# Antibody Fv variants against pyocin activator protein PrtN

The target is the pyocin activator protein PrtN from Xanthomonadaceae.

Target sequence: MSEDSLETKYLRTFGAVLSAAQTARILGYKSTASLAKARARGSLPFQMFLLPKRRGWFADTVDVAAFVDSAKASSGG

Starting Fv: VH: QVQLQESGPGLVKPSETLSLTCTVSGFSVSSYSVHWVRQAPGKGLEWLGVIYYGGSTAYNTPFTSRLTISVDTSKNQFSLKLSSVTAADTAVYYCARSYALSLDHWGQGTLVTVSS VL: EIVLTQSPDFQSVTPKEKVTITCRASQSVLALLHWYQQKPDQSPKLLIKHAKTLVSGIPSRFSGSGSGTDFTLTINSLEAEDAATYYCQQSNLLPYTFGQGTKLEIK

Co-folded model of the target and the binder:
């Protein structure tokens, strides 16, 4: 009976990809515009991408979970 | 069983285009990003670029004008083209799958020699 | 770009000894630092991901530690088969970068 990993929780909640809005909320950005500025500056720790026939930018759910876990581990030091 | 296999010509003449294929099995090309990394003989590893599902790419700065990475989902293949090669492009070329921001599976590599 | 500097560049070691390899990043990479082993004429093989997580199938004599800028790979009882070159690699910022490598040889 181990706790679900953050990766498992995120996949269950969001599926394989995150919208820009979901990514902004997870990472604590004030808005999708703030996230978009970070993306344009190249300051995100993961790549965002476009998908065919869908509007806006997306992130890989597993990559975002790995980043969040990494940030927690670094701050818990 | 995740597998990646690089293939292409072992010898390329200077100024020509180096063209490689990475054939994959054991995972969906639509669900994982694939990276290309090279290693000049006796040297360290150099990251070249990535292709994400959906076809977006990012290239290492020295290669932005010469490098093209693409995917053919019907063939389970990724491709690398590097134009205008010189002897400095002689290296073993690897493709590798990314998962959770780590490169967890690598092909065996293919040596490309740039020589007259 | 983030520069990773490994130490030492080369080490000749006796079997059963403890070996420590360090990797220092020019700026924080959080825990997004990974270790690879490369034997002669082979592709790199992922040993440790996310600074500390041992990859399935890798012997427990390997361990990783650190976060931020300072990281360590430890081999707690060197086996002859561990003779290889070891690389650290960061995935916190594109482009991904590798350390220059640390070559271990057996005395």
């Amino acid at each position: 009976m181990s706790e679900d990993s953050l990766e498992t929780k995120y996949l269950r909640t969001f599926g394989a990809v995150l919208s820009a809005a979901q990514t902004a909320r997870i990472l604590g950005y004030k808005s999708t515009a703030s996230l978009a500025k970070a993306r344009a500056r190249g300051s995100l720790p993961f790549q965002m991408f476009l998908l065919p026939k869908r509007r806006g930018w997306f992130a890989d759910t597993v990559d975002v979970a790995a980043f969040v876990d990494s940030a927690k581990a670094s701050s818990g030091g | 069983q995740v597998q990646l296999q690089e293939s292409g010509p072992g010898l390329v003449k200077p100024s020509e285009t180096l063209s490689l294929t990475c054939t994959v099995s054991g995972f969906s090309v639509s669900s994982y990003s694939v990276h290309w990394v090279r290693q000049a003989p006796g040297k360290g590893l150099e990251w070249l670029g990535v292709i994400y599902y959906g076809g977006s790419t990012a290239y290492n700065t020295p290669f932005t004008s010469r490098l093209t990475i693409s995917v053919d989902t019907s063939k389970n293949q990724f491709s690398l083209k590097l134009s205008s090669v010189t002897a400095a492009d002689t290296a073993v070329y690897y493709c590798a799958r990314s998962y959770a921001l780590s490169l967890d599976h690598w092909g065996q590599g293919t040596l490309v020699t740039v020589s007259s | 770009e983030i520069v990773l500097t490994q130490s030492p560049d080369f080490q000749s070691v006796t079997p059963k000894e403890k070996v420590t390899i360090t990797c220092r990043a020019s700026q924080s990479v959080l825990a997004l630092l990974h270790w690879y082993q490369q034997k002669p004429d082979q592709s790199p093989k992922l040993l440790i991901k996310h600074a500390k997580t041992l990859v399935s199938g890798i012997p427990s004599r390997f361990s990783g530690s650190g976060s931020g800028t300072d990281f360590t790979l430890t081999i707690n009882s060197l086996e002859a088969e561990d003779a290889a070159t070891y690389y650290c690699q960061q995935s916190n910022l594109l482009p991904y970068t590798f350390g220059q490598g640390t070559k271990l040889e057996i005395k």

The site on PrtN combines a loop stretch, G42 to P52, with a helical surface running from V62 to S74. Helical E7 and the strand residues V17 and D60 also take part.

All structures and outcomes here are computed predictions, not experimental measurements. Antibody residues are labelled heavy or light and numbered sequentially along each chain; unlabelled residues belong to PrtN. Each variant is made from and compared with the parent, the best design so far.

## Light L94Y

Light L94, in CDR-L3, rests against Q47. Light L94Y has essentially no effect on predicted binding. Tyrosine meets the same glutamine, so the larger ring appears to add nothing. The parent keeps leucine.

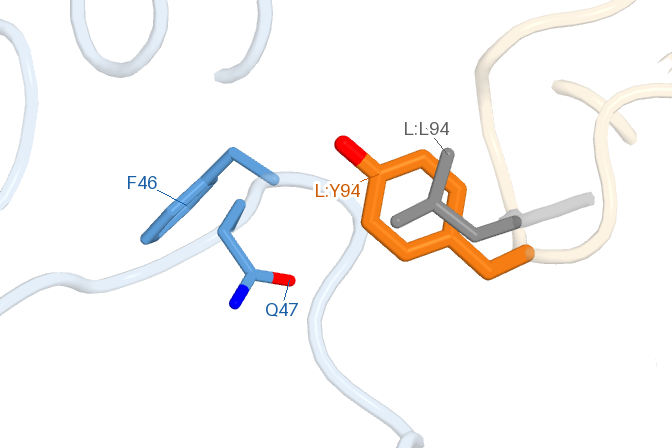
Light L94Y beside F46 and Q47, with the old side chain gray, the new one orange and target residues blue. These views use one predicted model apiece and draw its polar contacts as dashes; only those that persist from model to model count as bonds in the text.

## Light N92S

Light N92, in CDR-L3, grazes L44, P45 and F67. The computed verdict on light N92S is strongly stabilizing for binding. Serine keeps only a faint contact with P45, so new interactions do not explain the gain. A smaller polar side chain may be easier to fit beside this hydrophobic patch. This variant becomes the parent.

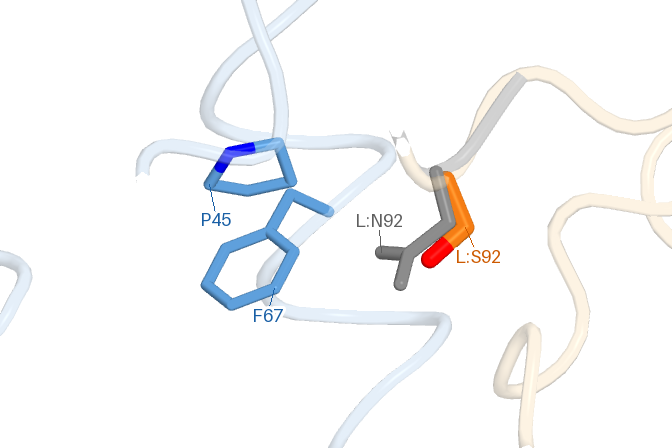
Light N92S beside target P45 and F67.

## Light L32T

Light L32, in CDR-L1, lies against S70 and hydrogen-bonds to it through the backbone. Where light L32T is made, predicted affinity falls sharply. The variant has no reliable bound pose. The shorter, beta-branched threonine may pack poorly or disturb that backbone bond. Leucine stays.

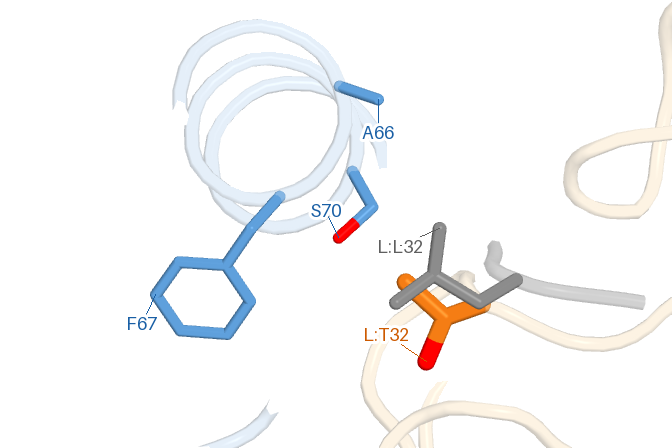
Light L32T with target A66, F67 and S70.

## Heavy Y52L and light L30S

Heavy Y52, in CDR-H2, contacts Q47 and F49, while light L30, in CDR-L1, covers F67, S70, A71 and S74. When introduced together, heavy Y52L and light L30S severely impair predicted binding. The Fv cannot be placed with confidence. Both mutations shrink a packing side chain, but their effects cannot be separated. Neither is kept.

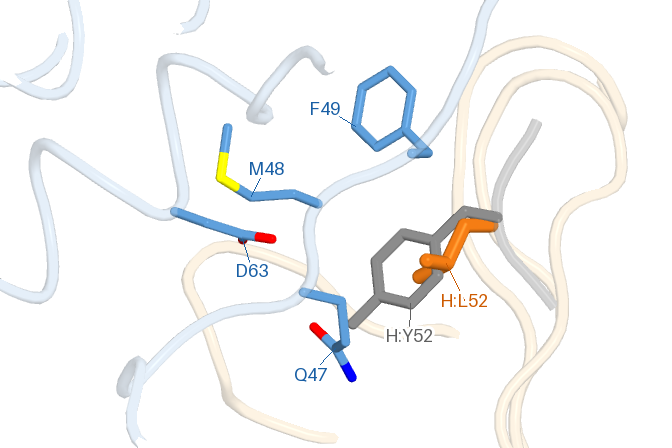
Heavy Y52L among target Q47, M48, F49 and D63.

## Heavy Y99H and light S91T

Heavy Y99, in CDR-H3, sits against E7 and V62 and hydrogen-bonds to E7. Light S91, in CDR-L3, skims P45. Heavy Y99H with light S91T leaves predicted binding about the same.

Histidine retains only V62, and threonine still skims P45. Heavy Y53 trades V17, F49 and its bond to D60 for contact with P52. Hydrogen bonds appear from heavy Y52 to D63 and from light Y96 to the P45 backbone. Gains and losses plausibly cancel, and the parent stands.

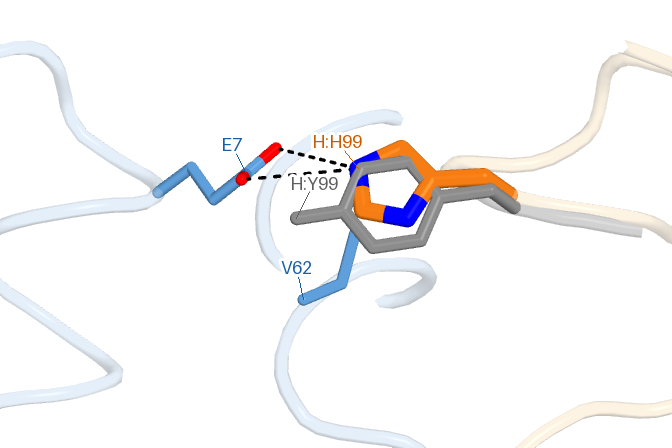
Heavy Y99H beside target E7 and V62.

## Heavy L101Y and light L30Y

Heavy L101, in CDR-H3, nestles against D63, A66 and F67, with a backbone hydrogen bond to D63. Light L30 covers F67, S70, A71 and S74. For heavy L101Y with light L30Y, the modelled verdict is strongly destabilizing for binding. No dependable pose emerges. Either tyrosine could crowd the helical surface or bury an unpaired hydroxyl. Both are dropped.

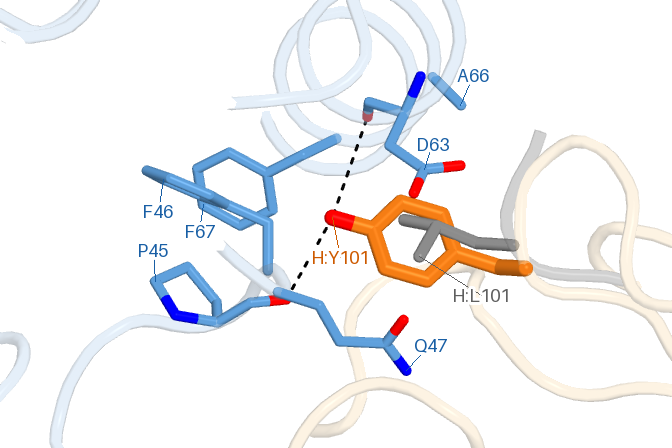
Heavy L101Y among target P45, F46, Q47, D63, A66 and F67.

## Heavy Y53F and heavy L101F

Heavy Y53, in CDR-H2, touches V17, F49 and L51 and hydrogen-bonds to D60. Heavy L101 meets D63, A66 and F67. Where heavy Y53F and heavy L101F are made, expected affinity drops steeply. The bound arrangement is uncertain. The cause may be the lost hydroxyl, a rigid ring in place of leucine, or both. The parent is unchanged.

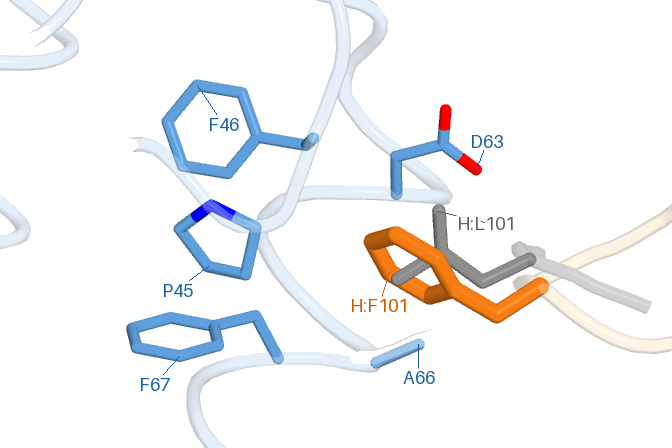
Heavy L101F among target P45, F46, D63, A66 and F67.

## Light L94D

Light L94 still rests against Q47. When introduced into the parent, light L94D greatly impairs predicted binding. Aspartate hardly reaches Q47, and heavy Y53 loses contact with L51. Since tyrosine is tolerated here, the likely problem is a short, charged side chain with little packing surface. Leucine is retained.

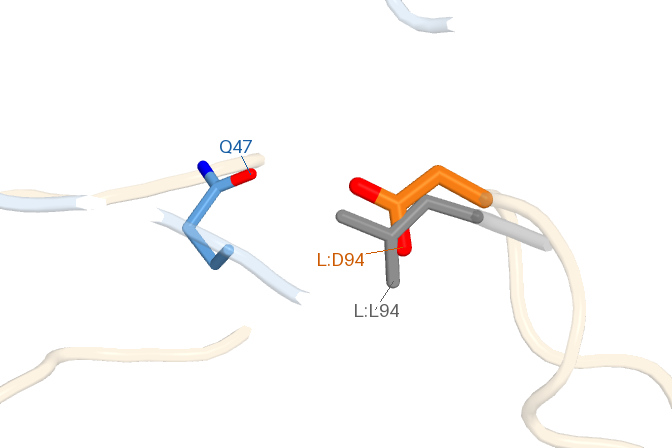
Light L94D beside target Q47.

## Heavy S56D and heavy L101Y

Heavy S56, in CDR-H2, touches F49, and heavy L101 sits against D63, A66 and F67. Heavy S56D with heavy L101Y weakens predicted binding by a wide margin. There is no trustworthy pose to inspect. Charge beside F49 and extra bulk against the helix are both plausible costs. Neither mutation carries forward.

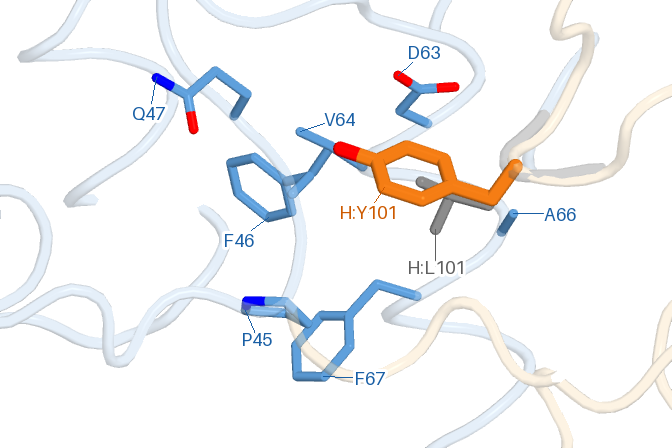
Heavy L101Y, with the variant laid onto the parent's pose, near target residues including F46, D63, A66 and F67.

## Heavy S56T

Heavy S56, which contacts F49, now changes alone. The computed verdict on heavy S56T is stabilizing for binding. Threonine keeps the F49 contact and adds a hydrogen bond to the L50 backbone. Its methyl group may help orient the hydroxyl toward the target loop. This variant becomes the parent.

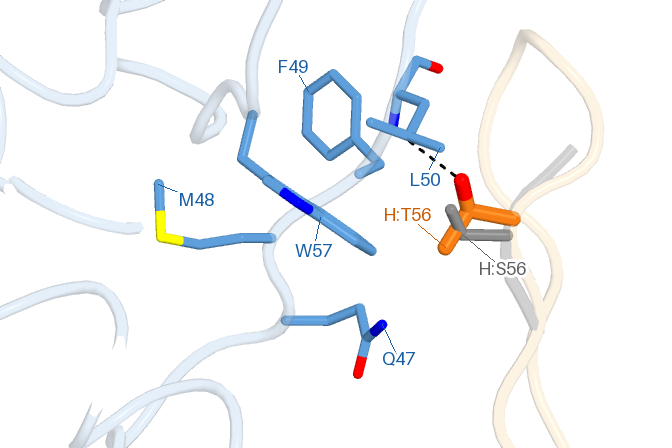
Heavy S56T with target Q47, M48, F49, L50 and W57.

## Light L30I

Light L30 lies across F67, S70, A71 and S74. Where light L30I is made, predicted affinity is roughly preserved. Isoleucine covers the same residues, and heavy L101 picks up F46. The two aliphatic side chains seem interchangeable here, and the parent keeps leucine.

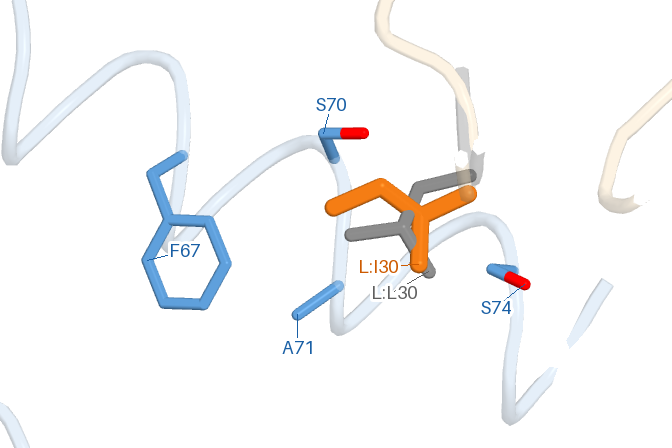
Light L30I against target F67, S70, A71 and S74.

## Light S91D

Light S91 makes only glancing contact with P45. When introduced into the parent, light S91D badly impairs modelled binding. Aspartate is just as marginal against P45, while light L94 loses Q47. These contacts explain little, though a poorly solvated charge could unsettle CDR-L3. Serine stays.

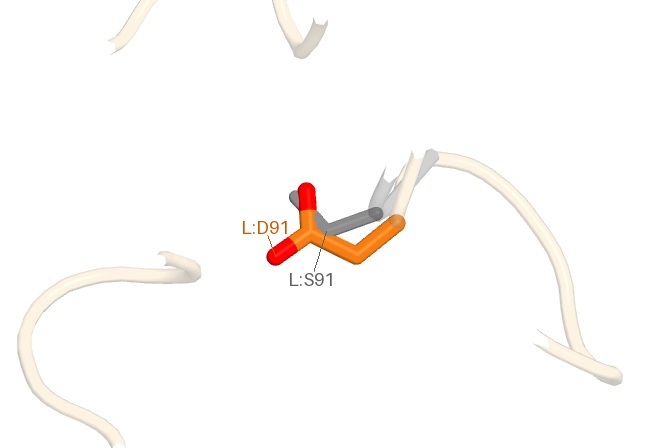
Light S91D, with no target residue close enough to be drawn.

## Heavy Y52H and light L30W

Heavy Y52 contacts Q47 and F49, and light L30 covers F67, S70, A71 and S74. Heavy Y52H with light L30W improves predicted binding.

Histidine keeps F49 but releases Q47. Tryptophan lies over F67, S70 and A71 and makes a backbone hydrogen bond to S74. Elsewhere, heavy S31 hydrogen-bonds to D60, and heavy S33 and the heavy T56 backbone both bond to Q47. Heavy Y53 loses L51, and light L94 loses Q47.

The smaller histidine may open Q47 to polar partners while the broad indole suits the helix, but neither mutation is tested alone. Both enter the parent.

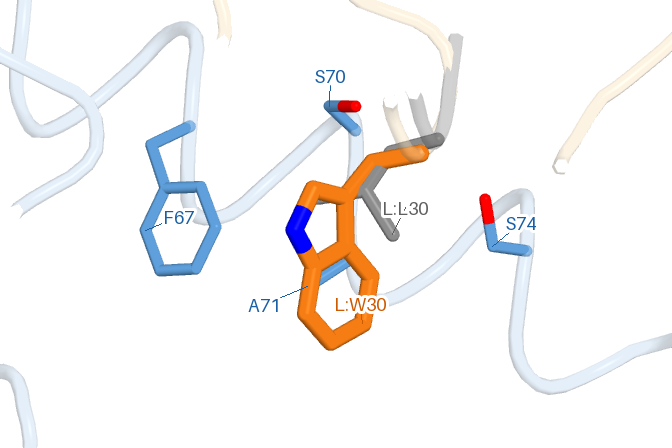
Light L30W against target F67, S70, A71 and S74.

## Heavy Y32E

Heavy Y32, in CDR-H1, only brushes D60. The predicted verdict on heavy Y32E is about neutral for binding. Glutamate finds no steady partner on the target, and heavy A100 stops packing against V62. This position is probably peripheral enough to tolerate a charge. The parent keeps tyrosine.

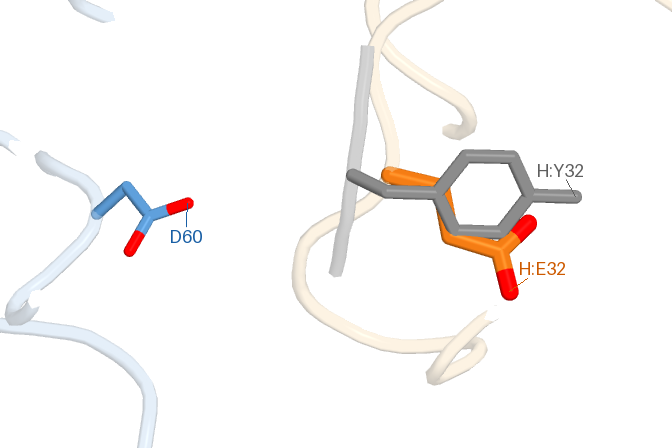
Heavy Y32E near target D60.

## Heavy L101A and light W30P

Heavy L101 now contacts F46, D63 and A66, and light W30 covers F67, S70 and A71. Their backbones bond to D63 and S74, respectively. Where heavy L101A and light W30P are made, computed affinity plunges. No convincing complex is obtained. Both mutations remove hydrophobic surface, and proline may also distort CDR-L1. Neither is kept.

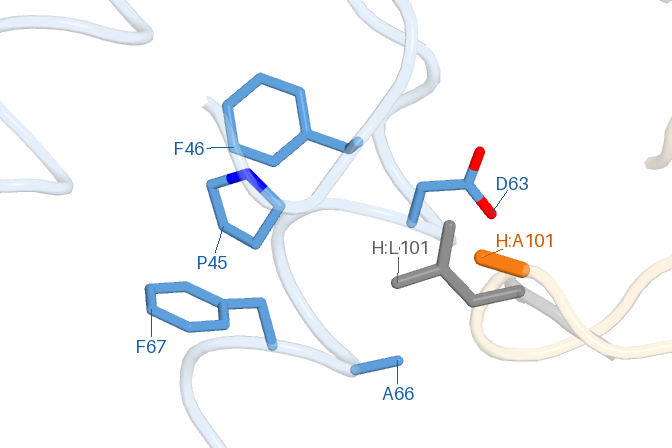
Heavy L101A among target P45, F46, D63, A66 and F67.

## Heavy H52E

Heavy H52 leans on F49. When introduced into the parent, heavy H52E strongly impairs predicted binding. The pose is unresolved. Glutamate probably suits F49 less well than a ring does, and acidic D60 and D63 may repel it. Histidine stays.

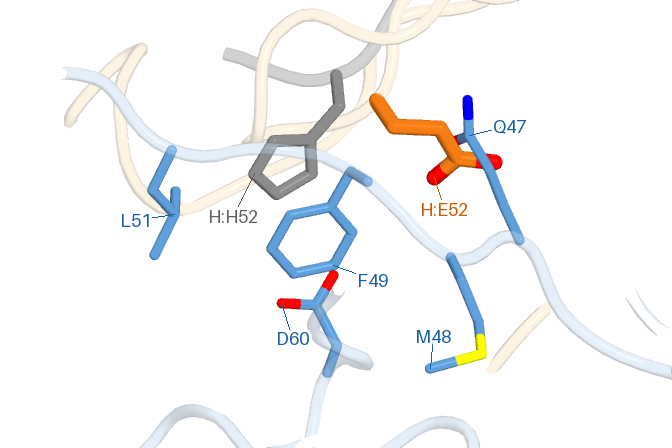
Heavy H52E, with the variant laid onto the parent's pose, near target Q47, M48, F49, L51 and D60.

## The design with light L30W and N92S, heavy Y52H and S56T

The best design of the series carries these four mutations. It ranks far above the start in predicted binding, and its interface is modelled with confidence.

Final Fv: VH: QVQLQESGPGLVKPSETLSLTCTVSGFSVSSYSVHWVRQAPGKGLEWLGVIHYGGTTAYNTPFTSRLTISVDTSKNQFSLKLSSVTAADTAVYYCARSYALSLDHWGQGTLVTVSS VL: EIVLTQSPDFQSVTPKEKVTITCRASQSVWALLHWYQQKPDQSPKLLIKHAKTLVSGIPSRFSGSGSGTDFTLTINSLEAEDAATYYCQQSSLLPYTFGQGTKLEIK

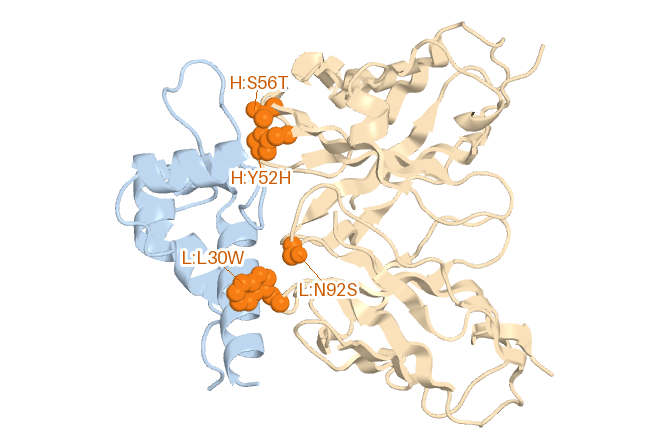
The whole final complex, with PrtN pale blue, the Fv pale orange and side chains that differ from the start as orange spheres.

## What PrtN wants from a binder

On the helical surface, the predictions favor hydrophobic side chains supported by backbone hydrogen bonds: leucine at heavy 101 against F46, D63 and A66, leucine at light 32 against S70, and a large nonpolar residue at light 30. Leucine and isoleucine are comparable at light 30, and tryptophan does well alongside heavy H52. Every replacement of heavy L101 fares poorly, although each comes with a second mutation. Heavy Y99 extends the interface to E7 and V62 but appears less essential.

Along the target loop, the predictions favor a histidine or tyrosine ring at heavy 52 against F49, threonine at heavy 56 to reach the L50 backbone, and a small serine at light 92 near P45.

They disfavor acidic residues at heavy 52, light 91 and light 94, and threonine at light 32. The only added acid that is tolerated sits at heavy 32, where it makes no steady contact with PrtN.